The target is an anti-sigma factor antagonist from Micromonosporaceae.

Target sequence: MRATITEHRPDVAVLHLRGELDADTSNELRVVLAELLERPVPRIVVDLTELKFCDSIGLSTFIISKEVIVARGGWLSFASADPFLTKLLRTVGLSRYFAIFPEVDDAIAAGQL

Starting minibinder: MSRRERLHAMFYAFQTPEGRRERDRYIRAHVDGLGASEETFERAKALVALITRAGFELTREFP

Predicted starting complex, target first:
């Protein structure tokens, strides 16, 4: 799994994930997110375009990080989730909780005041 | 193994008592590592459990 960061103005980080997110690879994601969480008011878009697989350990990482970010007045949103993940989160009524958008630019626009 | 079969196996593993304990251990470690609250821990457990159950059912229907 690879994670890269693109900076976007004003003070938005786009976290690009590539490959698979599971118990074996979740530690790398946790480290990158912890680094971003050193920001006073983290504003993060997670780009899922190249993420091929995500299990429940991967989802737990995002849930925990999102709770911490929101407590600091920031936000965490997601872009380009695959059809299965999109349907899953809609089915359980968590689409708004995860703030899922079709593309990165949509997520950035929605996060601006 | 197909992507659907991998997802089904993963969601099924966390429906067992052993799988749930492993999942909760990972959640605990992440919460502690980020210095998050006990409320965050309980909420994360609840949300992951909800998603896992729904994912198990959805993998049986989703082509």
């Amino acid at each position: 799994m690879r994670a890269t960061i693109t900076e976007h103005r004003p003070d938005v980080a786009v976290l690009h994930l590539r490959g698979e997110l599971d118990a074996d690879t979740s530690n790398e994601l946790r480290v990158v997110l912890a680094e971003l969480l050193e920001r006073p008011v983290p504003r993060i878009v997670v780009d899922l375009t190249e993420l091929k697989f995500c299990d429940s350990i991967g989802l737990s990482t995002f849930i925990i990080s999102k709770e911490v970010i929101v407590a600091r007045g920031g936000w965490l949103s997601f872009a380009s989730a695959d059809p299965f993940l999109t349907k899953l989160l809609r089915t359980v009524g968590l689409s708004r909780y995860f703030a899922i958008f079709p593309e990165v630019d949509d997520a950035i626009a929605a996060g601006q005041l | 193994m197909s992507r659907r079969e991998r997802l089904h196996a993963m969601f099924y593993a966390f429906q067992t008592p052993e799988g749930r304990r492993e999942r909760d251990r990972y959640i605990r470690a992440h919460v502690d590592g980020l210095g998050a609250s006990e409320e965050t821990f309980e909420r994360a457990k609840a949300l992951v459990a909800l998603i896992t159950r729904a994912g198990f059912e959805l993998t049986r229907e989703f082509p």

All structures and binding effects described here come from computer modelling, not from measurement.

## Design 1: position 34

What does alanine in place of Leu34, in the binder's second helix, do?

Prediction: The mutation is strongly advantageous, and this design becomes the parent sequence. Leucine lies against the target's Ala34, Leu37, Ile64 and Ser65, whereas alanine only grazes its Val68. The binder's His30 also loses a hydrogen bond to target Thr61. These losses do not explain the gain.

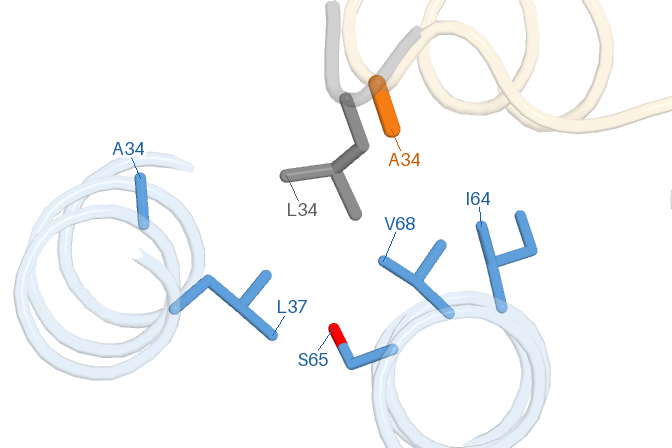
Alanine in place of Leu34 near target Ala34, Leu37, Ile64 and Val68, with the old side chain gray, the new one orange and target residues blue. Each close-up shows one of several predicted models, with close polar atoms joined by dashes; the text counts only contacts that most of the models share.

## Design 2: positions 27 and 51

How does the binder fare with lysine in place of Ile27 and phenylalanine in place of Ile51?

Prediction: The pair is severely damaging. In the parent sequence, Ile27 (second helix) meets the target's Ser60 and Ile64, and Ile51 (third helix) meets its Leu88, Leu94 and Phe98. The variant cannot be placed reliably on the target, so either the added charge or the bulkier ring could be responsible.

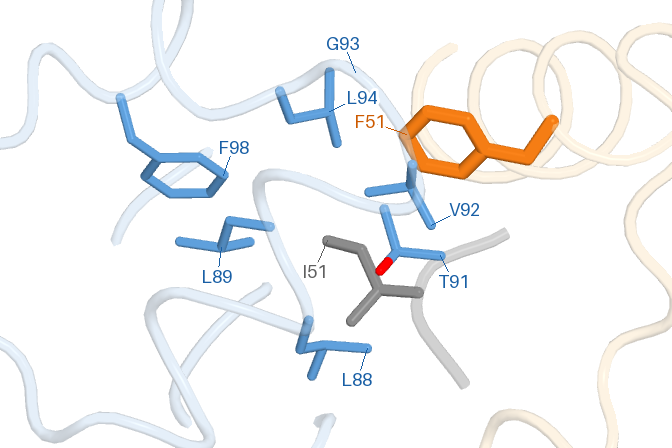
Phenylalanine in place of Ile51, overlaid on the parent's pose near target Leu88, Leu94 and Phe98.

## Design 3: position 47

What follows from glutamate in place of Leu47, in the third helix?

Prediction: Severe damage is expected. Leucine covers the target's Ile63, Leu94 and Tyr97, while glutamate keeps only Ile63. A carboxylate probably suits this hydrophobic patch poorly, since it gives up water without gaining a charged partner.

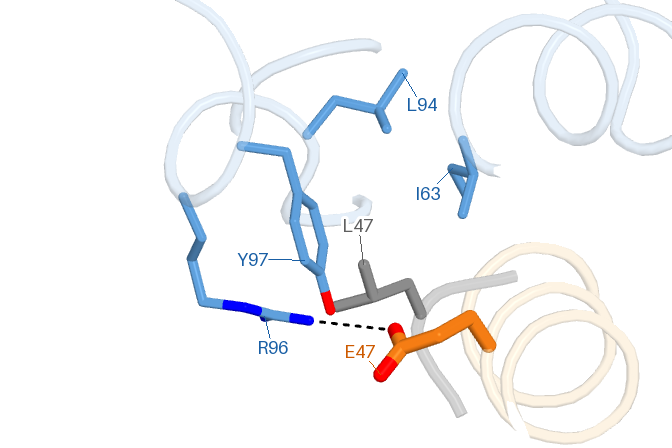
Glutamate in place of Leu47 near target Ile63, Leu94 and Tyr97.

## Design 4: position 26

What is the effect of arginine in place of Tyr26, in the second helix?

Prediction: This mutation is severely damaging. Arginine keeps tyrosine's contact with the target's Ile57 and adds a hydrogen bond to the backbone of its Ala23. The binder's Arg3 loses a hydrogen bond to the backbone of target Lys52, but the contacts offer no clear reason for so large a drop.

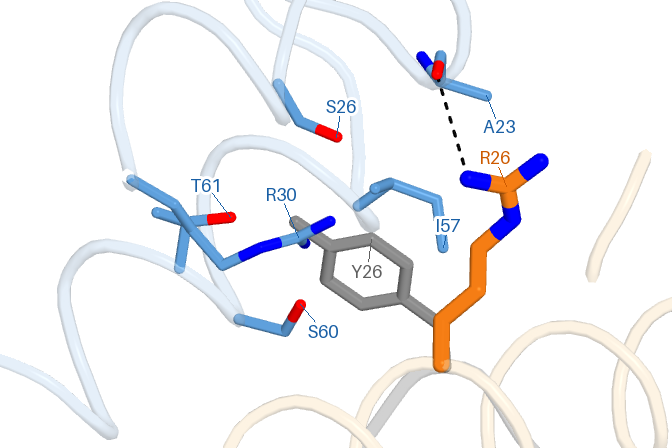
Arginine in place of Tyr26 near target Ala23 and Ile57.

## Design 5: position 30

What happens with leucine in place of His30, in the second helix?

Prediction: The change is highly damaging. Both side chains touch the target's Arg30, Thr61 and Ile64, so the contacts do not account for it. Histidine's flat, polar ring may suit this partly polar site better.

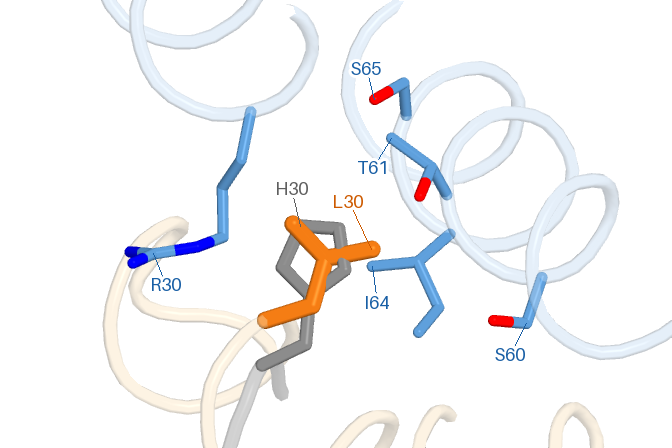
Leucine in place of His30 near target Arg30, Thr61 and Ile64.

## Design 6: position 30

And with alanine in place of His30?

Prediction: Alanine is also highly damaging. It reaches the target's Arg30 but no longer its Thr61 or Ile64. Taken with the leucine result, this suggests that the site needs histidine's shape or polarity as well as its bulk.

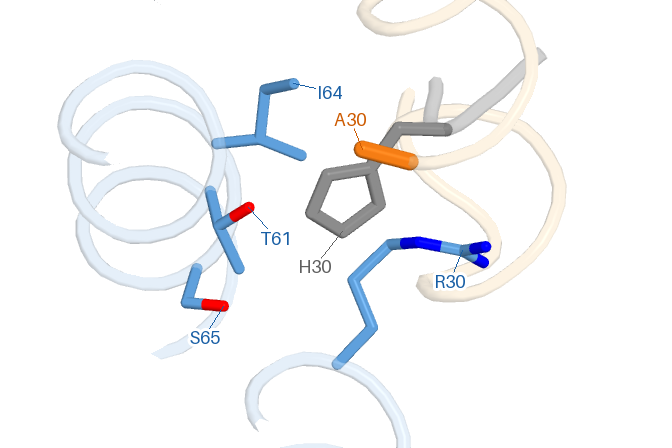
Alanine in place of His30 near target Arg30, Thr61 and Ile64.

## Design 7: positions 26 and 55

What about arginine in place of Tyr26 together with methionine in place of Gly55?

Prediction: The combination is advantageous and becomes the parent sequence. Gly55, in the third helix, hardly reaches the target's Leu88, whereas methionine spans its Asp55, Ser56, Phe84 and Leu88. Arg26 again bonds to the backbone of target Ala23 and now forms a salt bridge with target Asp24.

Design 4 differs only in lacking the methionine, so Met55 accounts for the reversal, probably by filling space that glycine leaves empty. Whether arginine helps alongside it is untested.

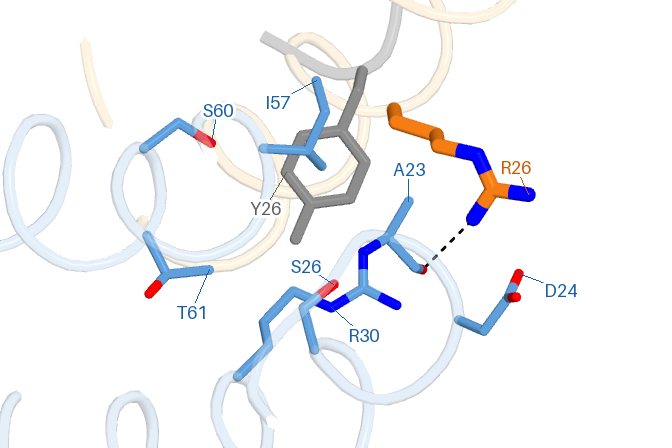
Arginine in place of Tyr26 near target Ala23, Asp24 and Ile57.

## Design 8: positions 23 and 34

How does the second helix take tyrosine in place of Arg23 and glycine in place of Ala34?

Prediction: Together they are severely damaging. Tyrosine touches the target's Ile57 as arginine does, and glycine, like alanine, makes only glancing contact. The binder's Phe14 and Arg26 both lose Ile57, and Arg26 loses its backbone hydrogen bond. Tyrosine may displace these neighbours, or glycine may loosen the helix.

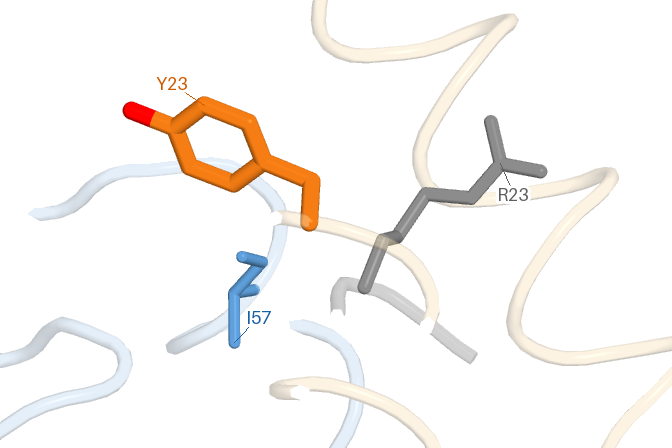
Tyrosine in place of Arg23 near target Ile57.

## Design 9: position 34

What does leucine in place of Ala34 do?

Prediction: Restoring leucine is advantageous, and it is carried into the parent sequence. Where alanine skims the surface, leucine nestles against the target's Arg30, Leu33, Ala34, Leu37 and Ile64. The binder's His30 gains a hydrogen bond to target Arg30. The contrast with design 1 suggests that, with Arg26 and Met55 present, leucine sits differently in this largely hydrophobic patch.

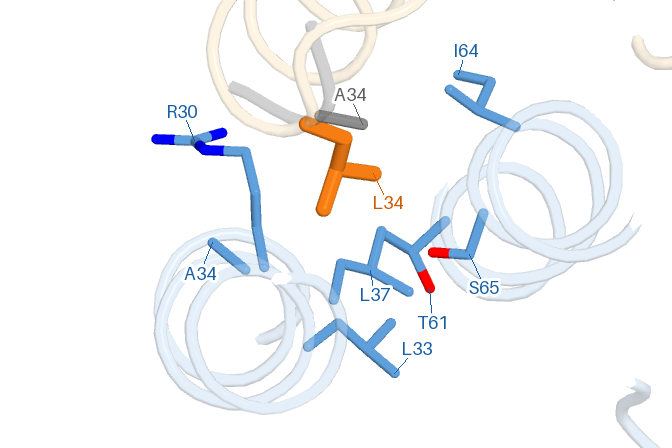
Leucine in place of Ala34 near target Arg30, Leu33, Ala34, Leu37 and Ile64.

## Design 10: position 27

What comes of tyrosine in place of Ile27?

Prediction: The mutation is severely damaging. Isoleucine now only brushes the target's Ile57 and Ile64, and tyrosine presses on both, plus Ser60. However, the binder's Phe14 and Arg26 lose Ile57, and Arg26 loses its backbone hydrogen bond. The ring may crowd out more useful contacts than it makes.

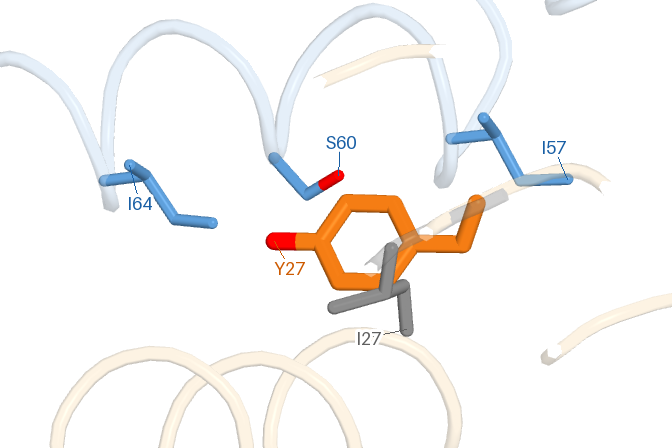
Tyrosine in place of Ile27 near target Ile57, Ser60 and Ile64.

## Design 11: position 10

How does phenylalanine in place of Met10, in the first helix, fare?

Prediction: It is damaging. Methionine touches the target's Asp55, and phenylalanine extends that contact to Ser56 and Ile57. The wider contact does not explain the decline, though a flexible, uncharged chain may fit here more easily.

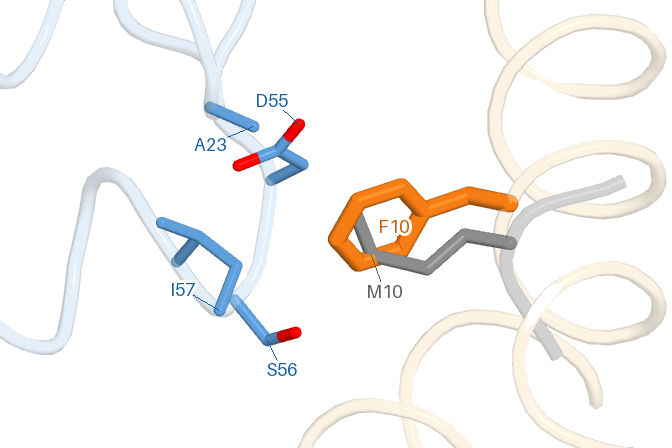
Phenylalanine in place of Met10 near target Asp55, Ser56 and Ile57.

## Design 12: positions 31 and 44

What happens with isoleucine in place of both Val31 and Ala44?

Prediction: The pair is tolerated, with essentially no change, and the parent sequence stays. Both positions, in the second and third helices respectively, keep touching the target's Ile64, and Ile44 adds its Ile63. The binder's Ile51 loses target Leu88 and Leu94, which may offset any benefit.

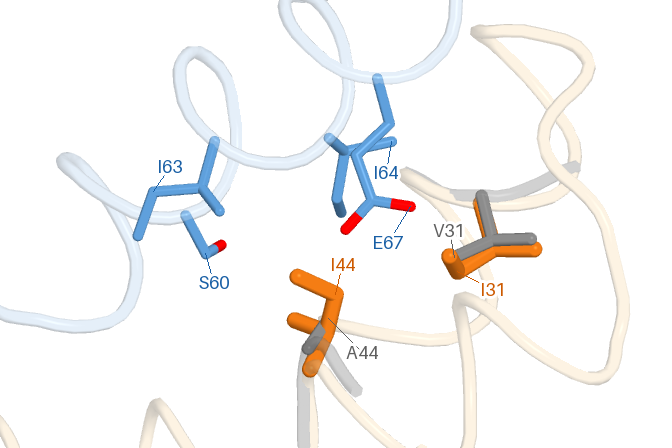
Isoleucine in place of Val31 and Ala44 near target Ile63 and Ile64.

## Design 13: positions 10 and 34

What is the effect of histidine in place of Met10 and tyrosine in place of Leu34?

Prediction: These mutations are jointly damaging. Histidine keeps the target's Asp55, reaches its Ile57 and hydrogen-bonds to its Ser56. Tyrosine keeps leucine's partners, adds target Ser65 and hydrogen-bonds to target Thr61. The new bonds may not repay the cost of burying polar groups, but neither mutation is isolated.

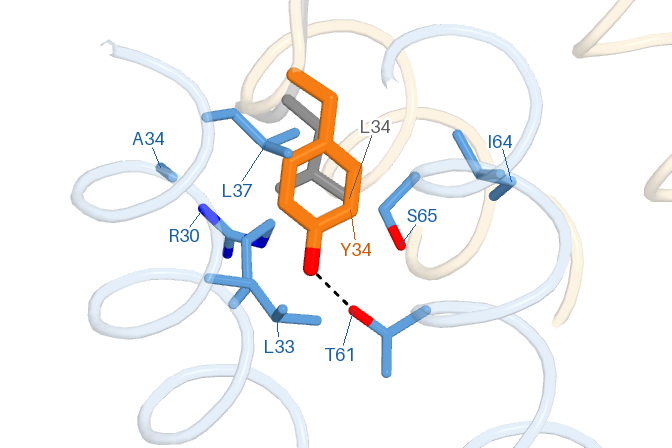
Tyrosine in place of Leu34 near target Leu33, Leu37, Thr61 and Ile64.

## Design 14: positions 34 and 44

What about methionine in place of Leu34 and glutamate in place of Ala44?

Prediction: Severe damage results. Methionine touches the target's Ile64 and Ser65 but abandons its Arg30, Leu33, Ala34 and Leu37. Glutamate brings a charge against target Ile63 and Ile64, where isoleucine was tolerated in design 12. Either the lost packing or the charge could be to blame.

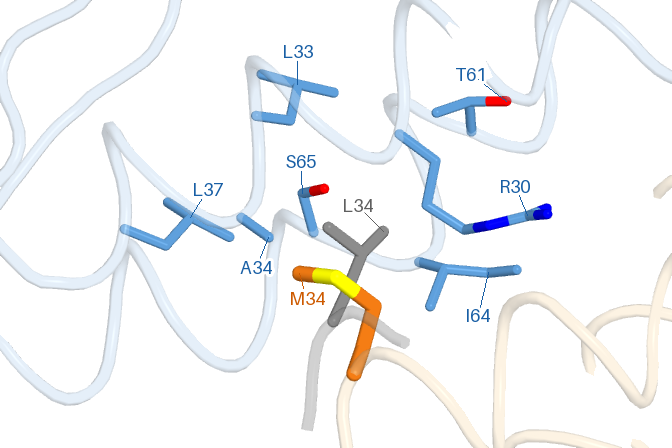
Methionine in place of Leu34 near target Leu33, Leu37, Ile64 and Ser65.

## Design 15: positions 10 and 55

How does the binder fare with arginine in place of Met10 and glutamine in place of Met55?

Prediction: The combination is damaging. Arginine turns methionine's contact with the target's Asp55 into a salt bridge. Glutamine hydrogen-bonds to the backbone of target Cys54 and Ser56 and keeps Leu88, but loses Phe84. Hydrophobic cover may matter more than these polar bonds, although the two mutations' effects cannot be separated.

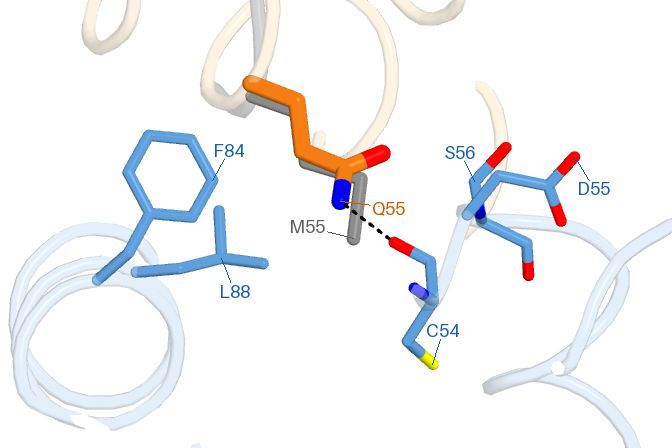
Glutamine in place of Met55 near target Cys54, Ser56, Phe84 and Leu88.

## Design 16: positions 26 and 27

What follows from tryptophan in place of Arg26 and valine in place of Ile27?

Prediction: The pair is tolerated and leaves the parent sequence in place. Tryptophan gives up arginine's hydrogen bond and salt bridge but rests on the target's Ala23, Asn27 and Ile57. Valine, like isoleucine, makes little contact. Arginine's polar bonds therefore seem replaceable.

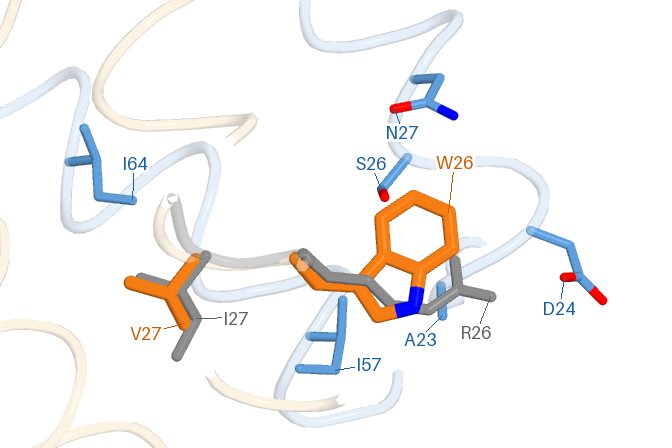
Tryptophan in place of Arg26 and valine in place of Ile27 near target Ala23, Asp24, Asn27 and Ile57.

## Design 17: position 35

What does tryptophan in place of Gly35, in the loop after the second helix, do?

Prediction: This mutation is damaging. Glycine grazes the target's Val68, and tryptophan leans on its Ala34. The contacts reveal no cause, but the turn may need a backbone shape that glycine adopts more easily.

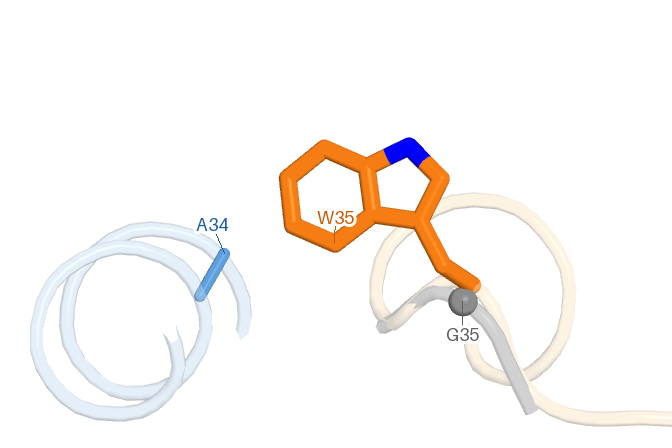
Tryptophan in place of Gly35 near target Ala34.

## What the target wants

Design 9 is the best overall and is predicted to be strongly advantageous relative to the start. It carries arginine in place of Tyr26 and methionine in place of Gly55.

Final sequence: MSRRERLHAMFYAFQTPEGRRERDRRIRAHVDGLGASEETFERAKALVALITRAMFELTREFP

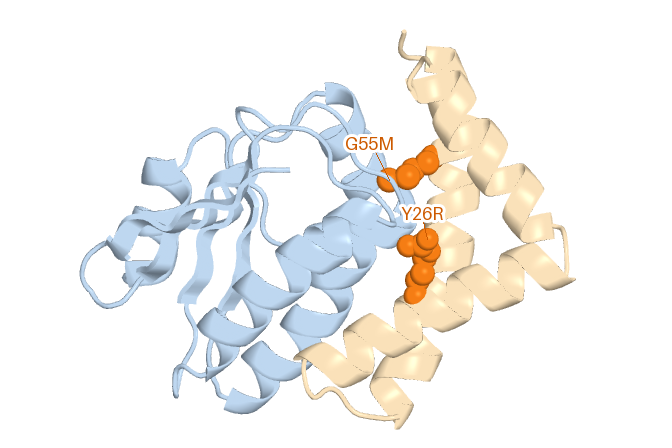
The final complex, with the target pale blue, the binder pale orange and the side chains that differ from the start as orange spheres.

The predictions favor hydrophobic side chains along the binder's third helix: methionine at 55 against the target's Phe84 and Leu88, and leucine at 47 against its Ile63. The binder's Ile51, changed only as part of a pair, covers target Leu59, Leu88 and Leu94.

In the second helix, they favor histidine at 30, beside the target's Arg30 and Thr61, and a modest aliphatic residue at 27. Leucine at 34 is preferred once Arg26 and Met55 are present, and in that setting position 26 also accepts tryptophan paired with Val27. Elsewhere, Met10 and Gly35 outperform the replacements tried.

The final model also has salt bridges from the binder's Arg3, Arg6, Arg43 and Glu61 to the target's Asp82, Glu20 and Asp22, Glu67, and Lys87, respectively, though no mutation tests them.

The predictions argue against charge on the hydrophobic patch around target Ile63 and Ile64, and against rings that displace the binder's Phe14 and Arg26 from target Ile57. Extra contacts or hydrogen bonds alone do not ensure a predicted gain, and a mutation's effect can depend on the rest of the sequence.